The starting design is an antibody Fv, modelled against a helix and neighbouring loops of a DUF1858 domain-containing protein from Acidobacteriota.

Target: MFRFTDLVQGNEIVRDVKQKYPETSEVFERFGLRPSCYDCAIKVAARKVGASVDELLAEVNKAIQRKRSVTA

Starting design: VH: EVQLVESGGGLVQPGGSLRLSCAASGFTLDDYIMHWVRQAPGKGLEWVASINSYIGLKYYADSVKGRFTISADTSKNTAYLQMNSLRAEDTAVYYCAREPYSSDLVGLDYWGQGTLVTVSS VL: DIQMTQSPSSLSASVGDRVTITCRASQSIDSFLAWYQQKPGKAPKLLIYSASTLQSGVPSRFSGSRSGTDFTLTISSLQPEDFATYYCQQLGPTPPFTFGQGTKVEIK

The two are predicted to dock like this:
Amino acid sequence: MFRFTDLVQGNEIVRDVKQKYPETSEVFERFGLRPSCYDCAIKVAARKVGASVDELLAEVNKAIQRKRSVTA
Amino acid sequence: EVQLVESGGGLVQPGGSLRLSCAASGFTLDDYIMHWVRQAPGKGLEWVASINSYIGLKYYADSVKGRFTISADTSKNTAYLQMNSLRAEDTAVYYCAREPYSSDLVGLDYWGQGTLVTVSS
Amino acid sequence: DIQMTQSPSSLSASVGDRVTITCRASQSIDSFLAWYQQKPGKAPKLLIYSASTLQSGVPSRFSGSRSGTDFTLTISSLQPEDFATYYCQQLGPTPPFTFGQGTKVEIK
């Protein structure tokens, strides 16, 4: 079950999120994030790839929610 | 050793064109966001354009949109600024600078020495 | 577009003085602000990145701080080599990546 309080936030580090939620790796790759920014906060990563923080967070949290919805 | 070397500046008439080059060494250009920043004689710094060459993302200041084109050739590790329809107010020293993809670095950590563009009748 | 208001435009100071320069952003820019030093005829040099982090090789007398949209560069004890023009630049979240108008620090 995915709750509002489980949402990934913009101040969380990309590497930590990828480790906790491996399903998010494809999202960061799709936005063009390079490994040199895996120690960036997500808000910094969004800045580096020219994406809005809200757009990137929405896709990250959507990937987590979809994985939880499929898992029995 | 990190180096950025700008070239291609010179004297040009209004309406003319120049292409500036920024040759990079000591780092891979597509691991950085490259910027052009200019400074008119006796004036402050003005951001002109940026490129994230890995994803092909380009940004321009309103003062140069439609006239200037930023690009990069990763095989030559070089960024470019094509300047068309030049005006007297484009007269400036043009610097290239880099922005790394580090976890904590939001800033232009290395600058070239600049190349002078003079637009005069 | 985010406006950067830098103050003062110039100041006179003596060696050993504490110098404070401020930039105010017209909107939130998070910590996406850098400080640069420029000497006549030279390229700018990065001093502070991400609002408060000292760049490698920069003397520890330089520091940066943030309070909301107010950003401060401090030189704790001014040295002869610190007489220069200082610029802030906001770097996000989206362009344009505007500079403050600069602060010239001169010998008193």

Binder residues are marked HC (heavy chain) or LC (light chain), and unmarked residues are the target's. Numbering runs sequentially along each chain. Nothing here is measured: all structures and outcomes are computed predictions.

The binder meets a positively charged patch. HC Asp30 and HC Asp31 pair with Arg34, HC Glu99 with Arg47 and Lys48, and LC Asp30 with Lys43, while aromatic and aliphatic side chains pack around them. This design is the first lead.

## Design 1

HC Pro100 and LC Leu91 hydrogen-bond through their backbones to Lys48 and Arg47 respectively. HC Tyr101 lies against Arg34 and Lys48 and shares a backbone bond with Cys37. Does HC P100Y + HC Y101H + LC L91K make the binder stickier?

No, it is predicted to be far less sticky, and no reliable pose emerges. A lysine near Arg47 may be repelled, though any of the swaps could contribute.

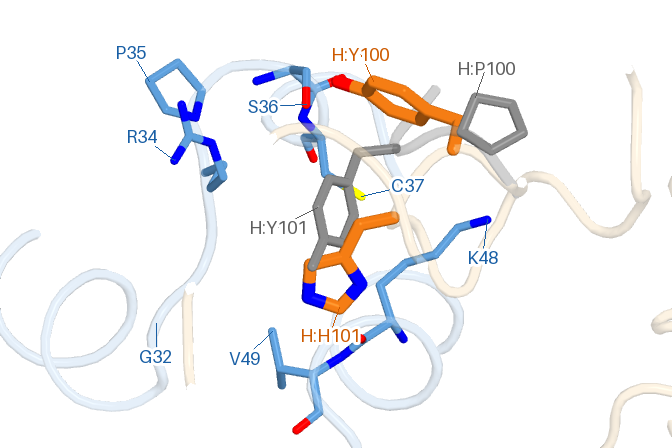
HC Y101H + HC P100Y overlaid on the earlier pose near Arg34 and Lys48, with old side chains gray, new ones orange and target residues blue. The close-ups each come from a single predicted structure, whose polar contacts are dashed; a bond that most other predictions lack is treated as absent in the text.

## Design 2

Suppose HC I55V + HC L105F + HC V106W were present. The isoleucine rests on Gly32 and Val49, the leucine's backbone bonds to Lys48, and the valine grazes Val44 and Lys48. Would binding be poorer or better?

Much poorer, by prediction. The binder's placement becomes uncertain, perhaps because two large rings crowd the loop beside Lys48.

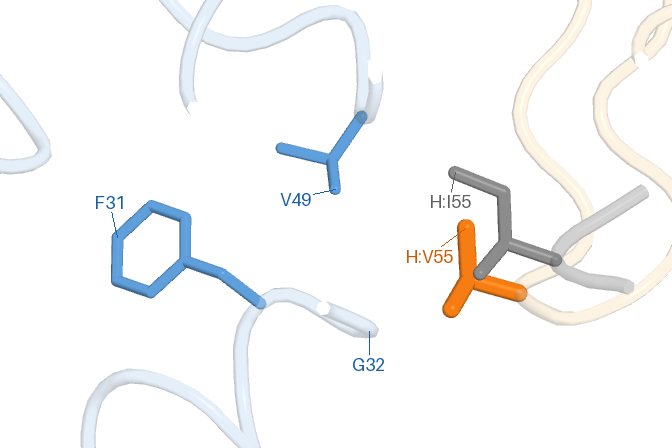
HC I55V near Phe31, Gly32 and Val49.

## Design 3

HC Ile55 covers Gly32 and Val49, HC Ser103 meets Asp39, and LC Phe97 leans on Arg47. What does HC I55G + HC S103D + LC F97W do to affinity?

It lowers predicted affinity. The glycine and aspartate only brush the target, and the tryptophan finds no lasting contact. HC Ile33 also loses its packing on Lys48, and HC Tyr101 on Arg34, suggesting a generally looser fit.

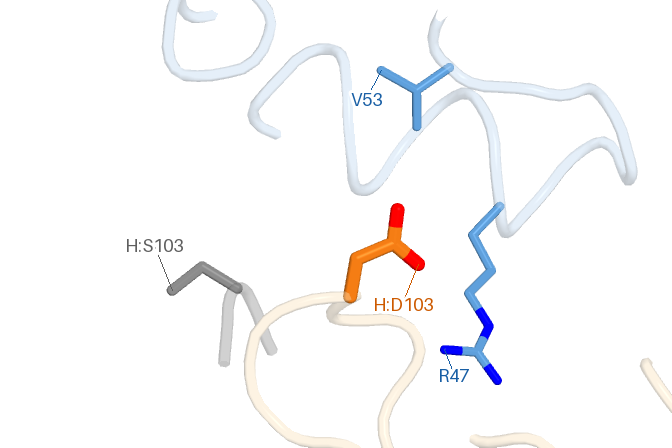
HC S103D near Arg47 and Val53, with the old binder overlaid on the new pose.

## Design 4

HC Asp30 pairs with Arg34, the HC Leu105 backbone holds Lys48, and LC Phe32 spans Kys43's neighbourhood, touching Lys43, Val44 and Arg47. Should HC D30E + HC L105Q + LC F32E worry or reassure us?

It should worry us: binding is predicted to worsen sharply, with no dependable pose. Replacing two hydrophobic side chains with polar ones may cost more than the extra charge returns.

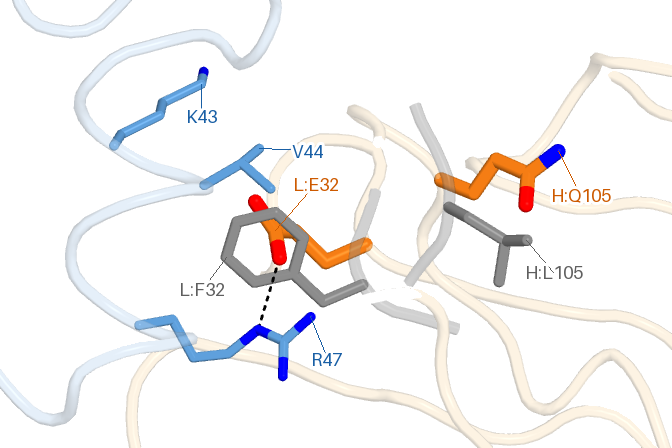
LC F32E + HC L105Q near Lys43, Val44 and Arg47.

## Design 5

HC Ser102 skims Ser36, Cys37, Cys40 and Lys48, HC Ser103 touches Asp39, and LC Asp30 pairs with Lys43. Is HC S102N + HC S103R + LC D30G neutral for binding?

No, it is computed to be highly detrimental, and the complex is poorly defined. Removing a salt bridge while adding arginine plausibly suits this positive surface badly.

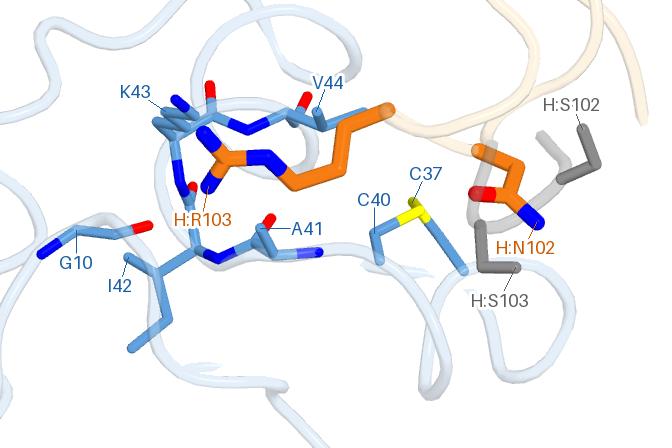
HC S103R + HC S102N overlaid on the earlier pose near Cys37, Cys40 and Lys43.

## Design 6

Does HC P100Q + LC F32I + LC F97Y make the binder stickier? The proline's backbone bonds to Lys48, both phenylalanines touch Arg47, and LC Phe32 also covers Lys43 and Val44.

No, it is predicted to be about equally sticky. The tyrosine keeps Arg47, but the glutamine and isoleucine make no stable contact. Some neighbouring contacts vanish while HC Tyr101 gains packing on Cys37. The contacts do not explain why so little changes.

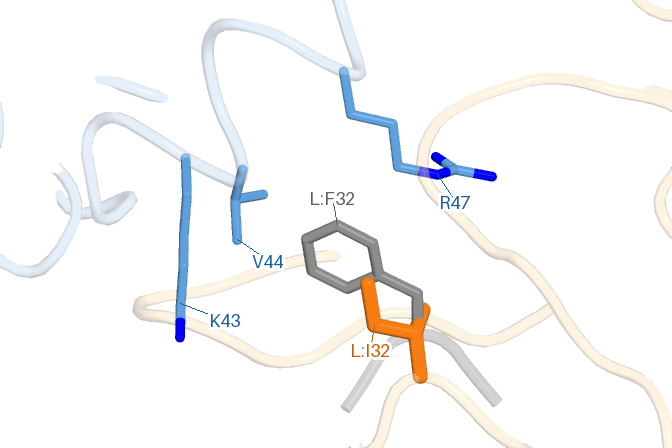
LC F32I near Lys43, Val44 and Arg47.

## Design 7

Suppose LC S31N replaced a serine that has no consistent target contact. Would binding be poorer or better?

It is expected to be about as good as before, so the current lead stays. The asparagine just reaches Lys43, probably too lightly to matter.

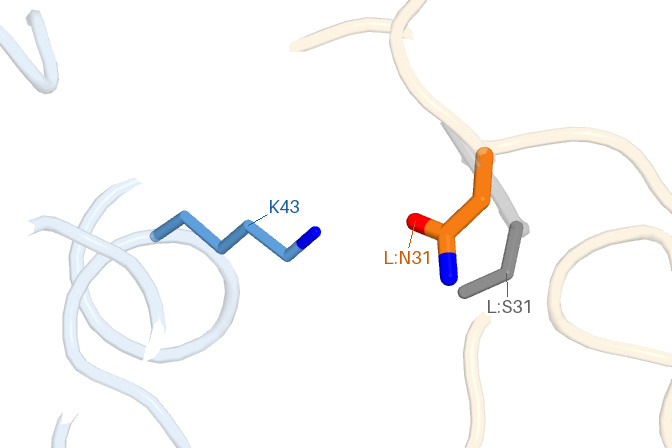
LC S31N beside Lys43.

## Design 8

HC Asp31 pairs with Arg34, HC Ser103 meets Asp39, and LC Phe32 lies across Lys43, Val44 and Arg47. What does HC D31S + HC S103P + LC F32Y do to affinity?

It lowers modelled affinity greatly, leaving no trustworthy pose. Arg34 loses an acidic partner, and proline may bend the loop unfavorably.

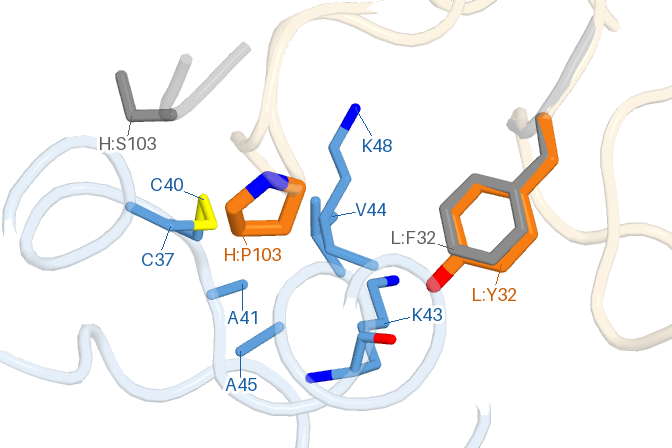
LC F32Y + HC S103P overlaid on the earlier pose near Cys40, Lys43 and Val44.

## Design 9

Is HC D31E + HC Y54K + HC L57I cause for concern or for hope? The aspartate and tyrosine both engage Arg34, while the leucine grazes Val49 and Gly50.

Concern, since predicted binding falls steeply and the binder cannot be placed reliably. A likely contributor is the lysine, which puts a like charge where a ring lay against Arg34.

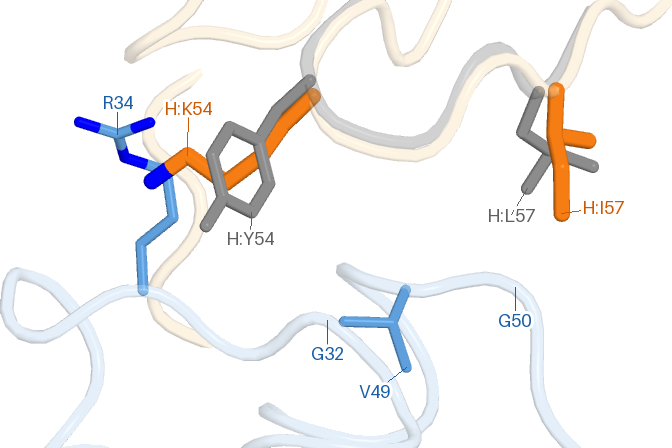
HC Y54K + HC L57I overlaid on the earlier pose near Arg34, Val49 and Gly50.

## Design 10

HC Tyr54 rests on Arg34, HC Ser102 lightly touches the Ser36 loop and Lys48, and HC Ser103 meets Asp39. Is HC Y54Q + HC S102G + HC S103P a neutral change?

No, it is predicted to be very harmful, with no clear docking. The ring is gone, and glycine followed by proline may reshape the loop.

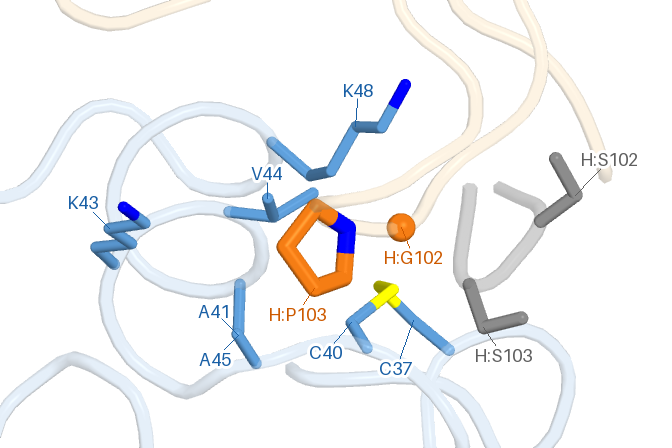
HC S103P + HC S102G overlaid on the earlier pose near Cys37, Cys40 and Val44.

## Design 11

HC Asp104 has no stable contact, HC Val106 brushes Val44 and Lys48, and the LC Leu91 backbone bonds to Arg47. Does HC D104N + HC V106T + LC L91Q make the binder stickier?

Yes, it is predicted to be stickier, and it becomes the current lead. The asparagine bonds to the Ala41 backbone and lies against Val44, the glutamine adds a hydrogen bond to Arg47, and the threonine touches only lightly. Unlike aspartate, asparagine can donate a hydrogen bond, which may help, although no swap is tested alone.

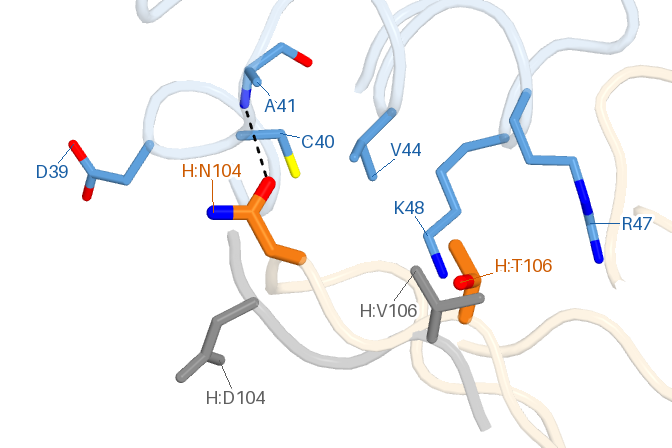
HC D104N + HC V106T near Ala41, Val44 and Arg47.

## Design 12

HC Tyr101 now bonds to the Gly32 backbone and presses on Arg34, Cys37 and Lys48. Suppose HC Y101I were present: would binding be poorer or better?

Better, by prediction, and the swap joins the current lead. Isoleucine keeps only the Arg34 contact, HC Ser102 gains a hydrogen bond to Ser36, and HC Asn104 loses its packing on Val44. The smaller side chain may let the loop settle more comfortably.

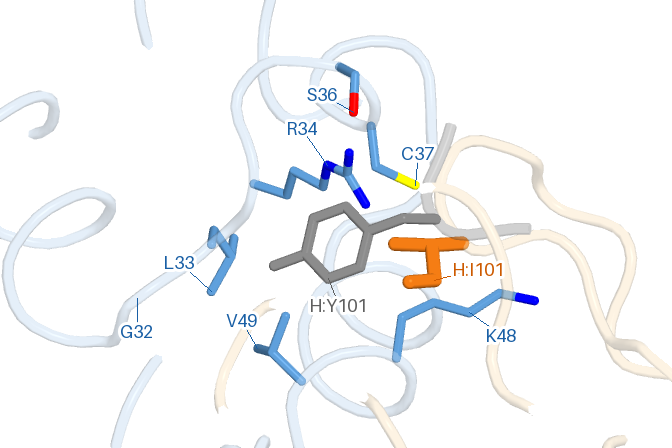
HC Y101I near Gly32, Arg34, Ser36 and Lys48.

## Design 13

HC Glu99 bridges Arg47 and Lys48, HC Ile101 touches Arg34, and HC Thr106 skims Val44 and Lys48. What does HC E99D + HC I101Y + HC T106E do to affinity?

It lowers predicted affinity drastically, and the pose is uncertain. The previous gain is undone, and aspartate may be too short to reach both charges.

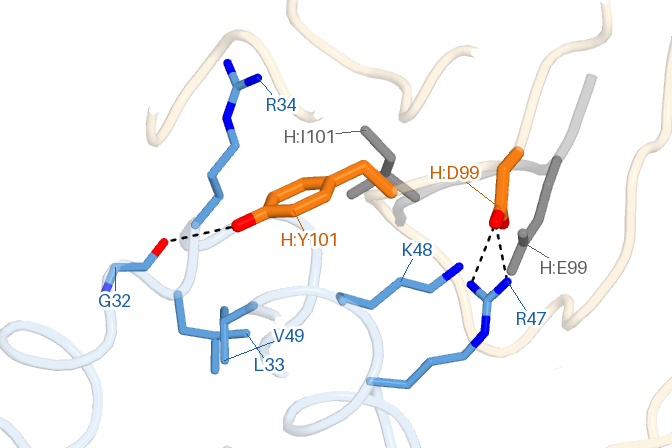
HC I101Y + HC E99D near Arg34, Arg47 and Lys48.

## Design 14

Should we fear or welcome HC D31Q + HC N104W + HC T106V? The aspartate pairs with Arg34, the asparagine meets Cys40 and the Ala41 backbone, and the threonine grazes Val44 and Lys48.

Fear it, as binding is expected to be far weaker. No convincing complex forms, possibly because a salt bridge is removed and tryptophan overfills the asparagine's place.

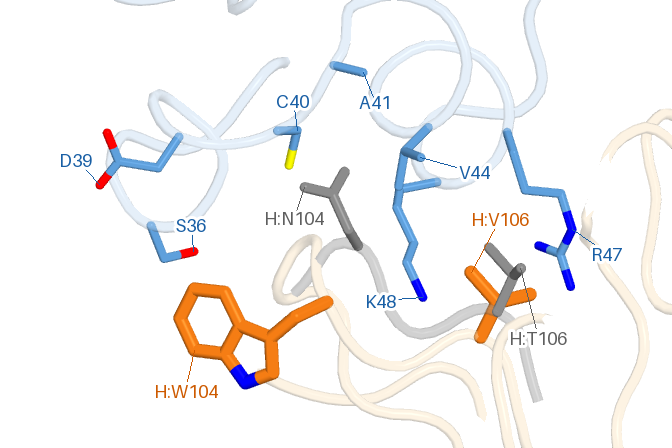
HC N104W + HC T106V near Cys40, Ala41 and Val44.

## Design 15

LC Gly92 makes only glancing contact with Arg47. Is LC G92S neutral for binding?

No, it is predicted to be detrimental. Yet the serine's backbone bonds to Arg47, HC Tyr59 bonds to Gly50, and LC Pro93 settles against Ala46 and Arg47. These gains do not explain the result; perhaps the loop benefits from glycine's flexibility.

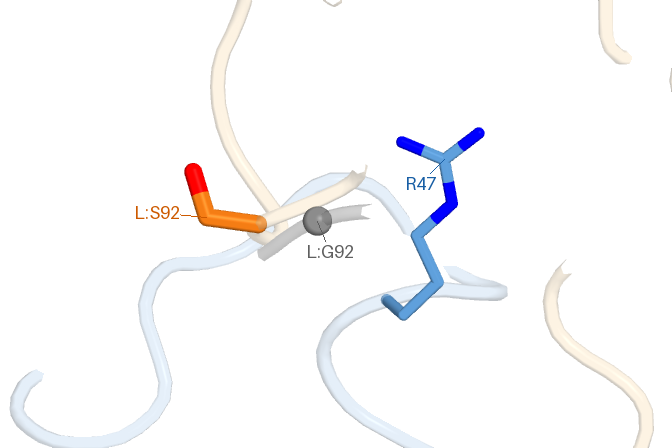
LC G92S beside Arg47.

## Design 16

HC Tyr32 has no lasting contact, HC Ser102 hydrogen-bonds to Ser36, and LC Gln91 to Arg47. Does HC Y32D + HC S102D + LC Q91L make the binder stickier?

Yes, it is modelled as stickier and becomes the current lead. HC Asp102 forms a salt bridge with Arg34 and still touches Ser36, while HC Asp32 finds no steady partner. The restored leucine keeps the backbone bond to Arg47. Nearby, LC Ser31 gains a bond to Lys43 and LC Gly92 one to Arg47, which LC Phe97 releases. Added negative charge plausibly suits this patch, though the swaps' effects cannot be separated.

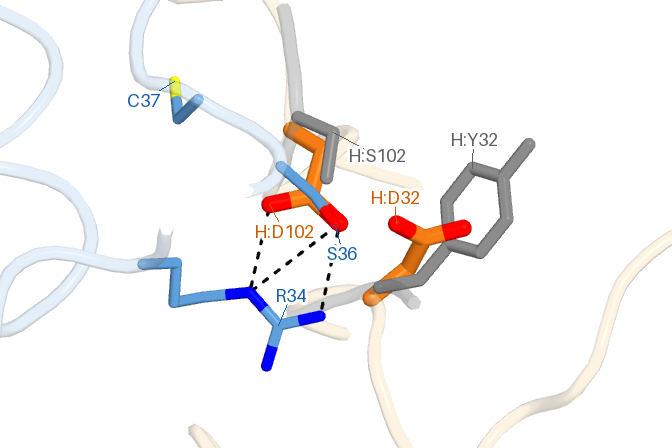
HC S102D + HC Y32D near Arg34, Ser36 and Cys37.

## What the target asks for

Design 16 is the best overall, predicted to bind far better than the start. It carries HC Y32D + HC Y101I + HC S102D + HC D104N + HC V106T.

Final design: VH: EVQLVESGGGLVQPGGSLRLSCAASGFTLDDDIMHWVRQAPGKGLEWVASINSYIGLKYYADSVKGRFTISADTSKNTAYLQMNSLRAEDTAVYYCAREPIDSNLTGLDYWGQGTLVTVSS VL: DIQMTQSPSSLSASVGDRVTITCRASQSIDSFLAWYQQKPGKAPKLLIYSASTLQSGVPSRFSGSRSGTDFTLTISSLQPEDFATYYCQQLGPTPPFTFGQGTKVEIK

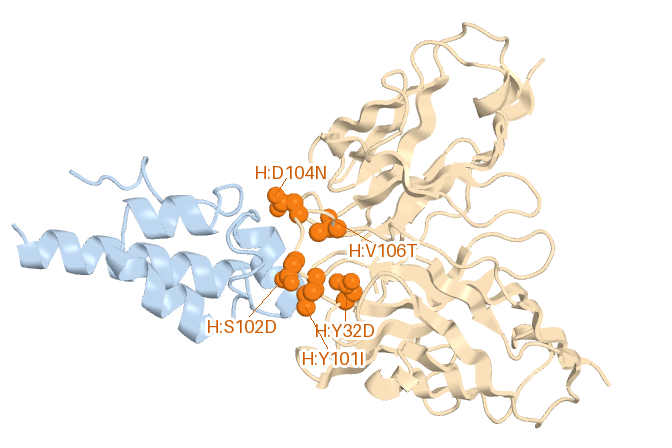
The final complex, with the target pale blue, the binder pale orange and changed side chains as orange spheres.

The predictions favor acids facing the target's basic residues: HC Glu99 for Arg47 and Lys48, HC Asp102 for Arg34, and LC Asp30 for Lys43. Hydrophobic packing surrounds these pairs, with HC Tyr54 and HC Ile101 on Arg34, HC Ile33 on Lys48, HC Ile55 on Val49, and LC Phe32 along the helix. Amides at HC Asn52 and HC Asn104 suit the target's backbone, while binder backbone groups hold Arg47 and Lys48.

Single swaps favor isoleucine over tyrosine at HC 101 and glycine over serine at LC 92. Less certainly, combined swaps argue against adding positive charge, removing or shortening paired acids, placing proline at HC 103, or putting large rings at HC 104 to 106.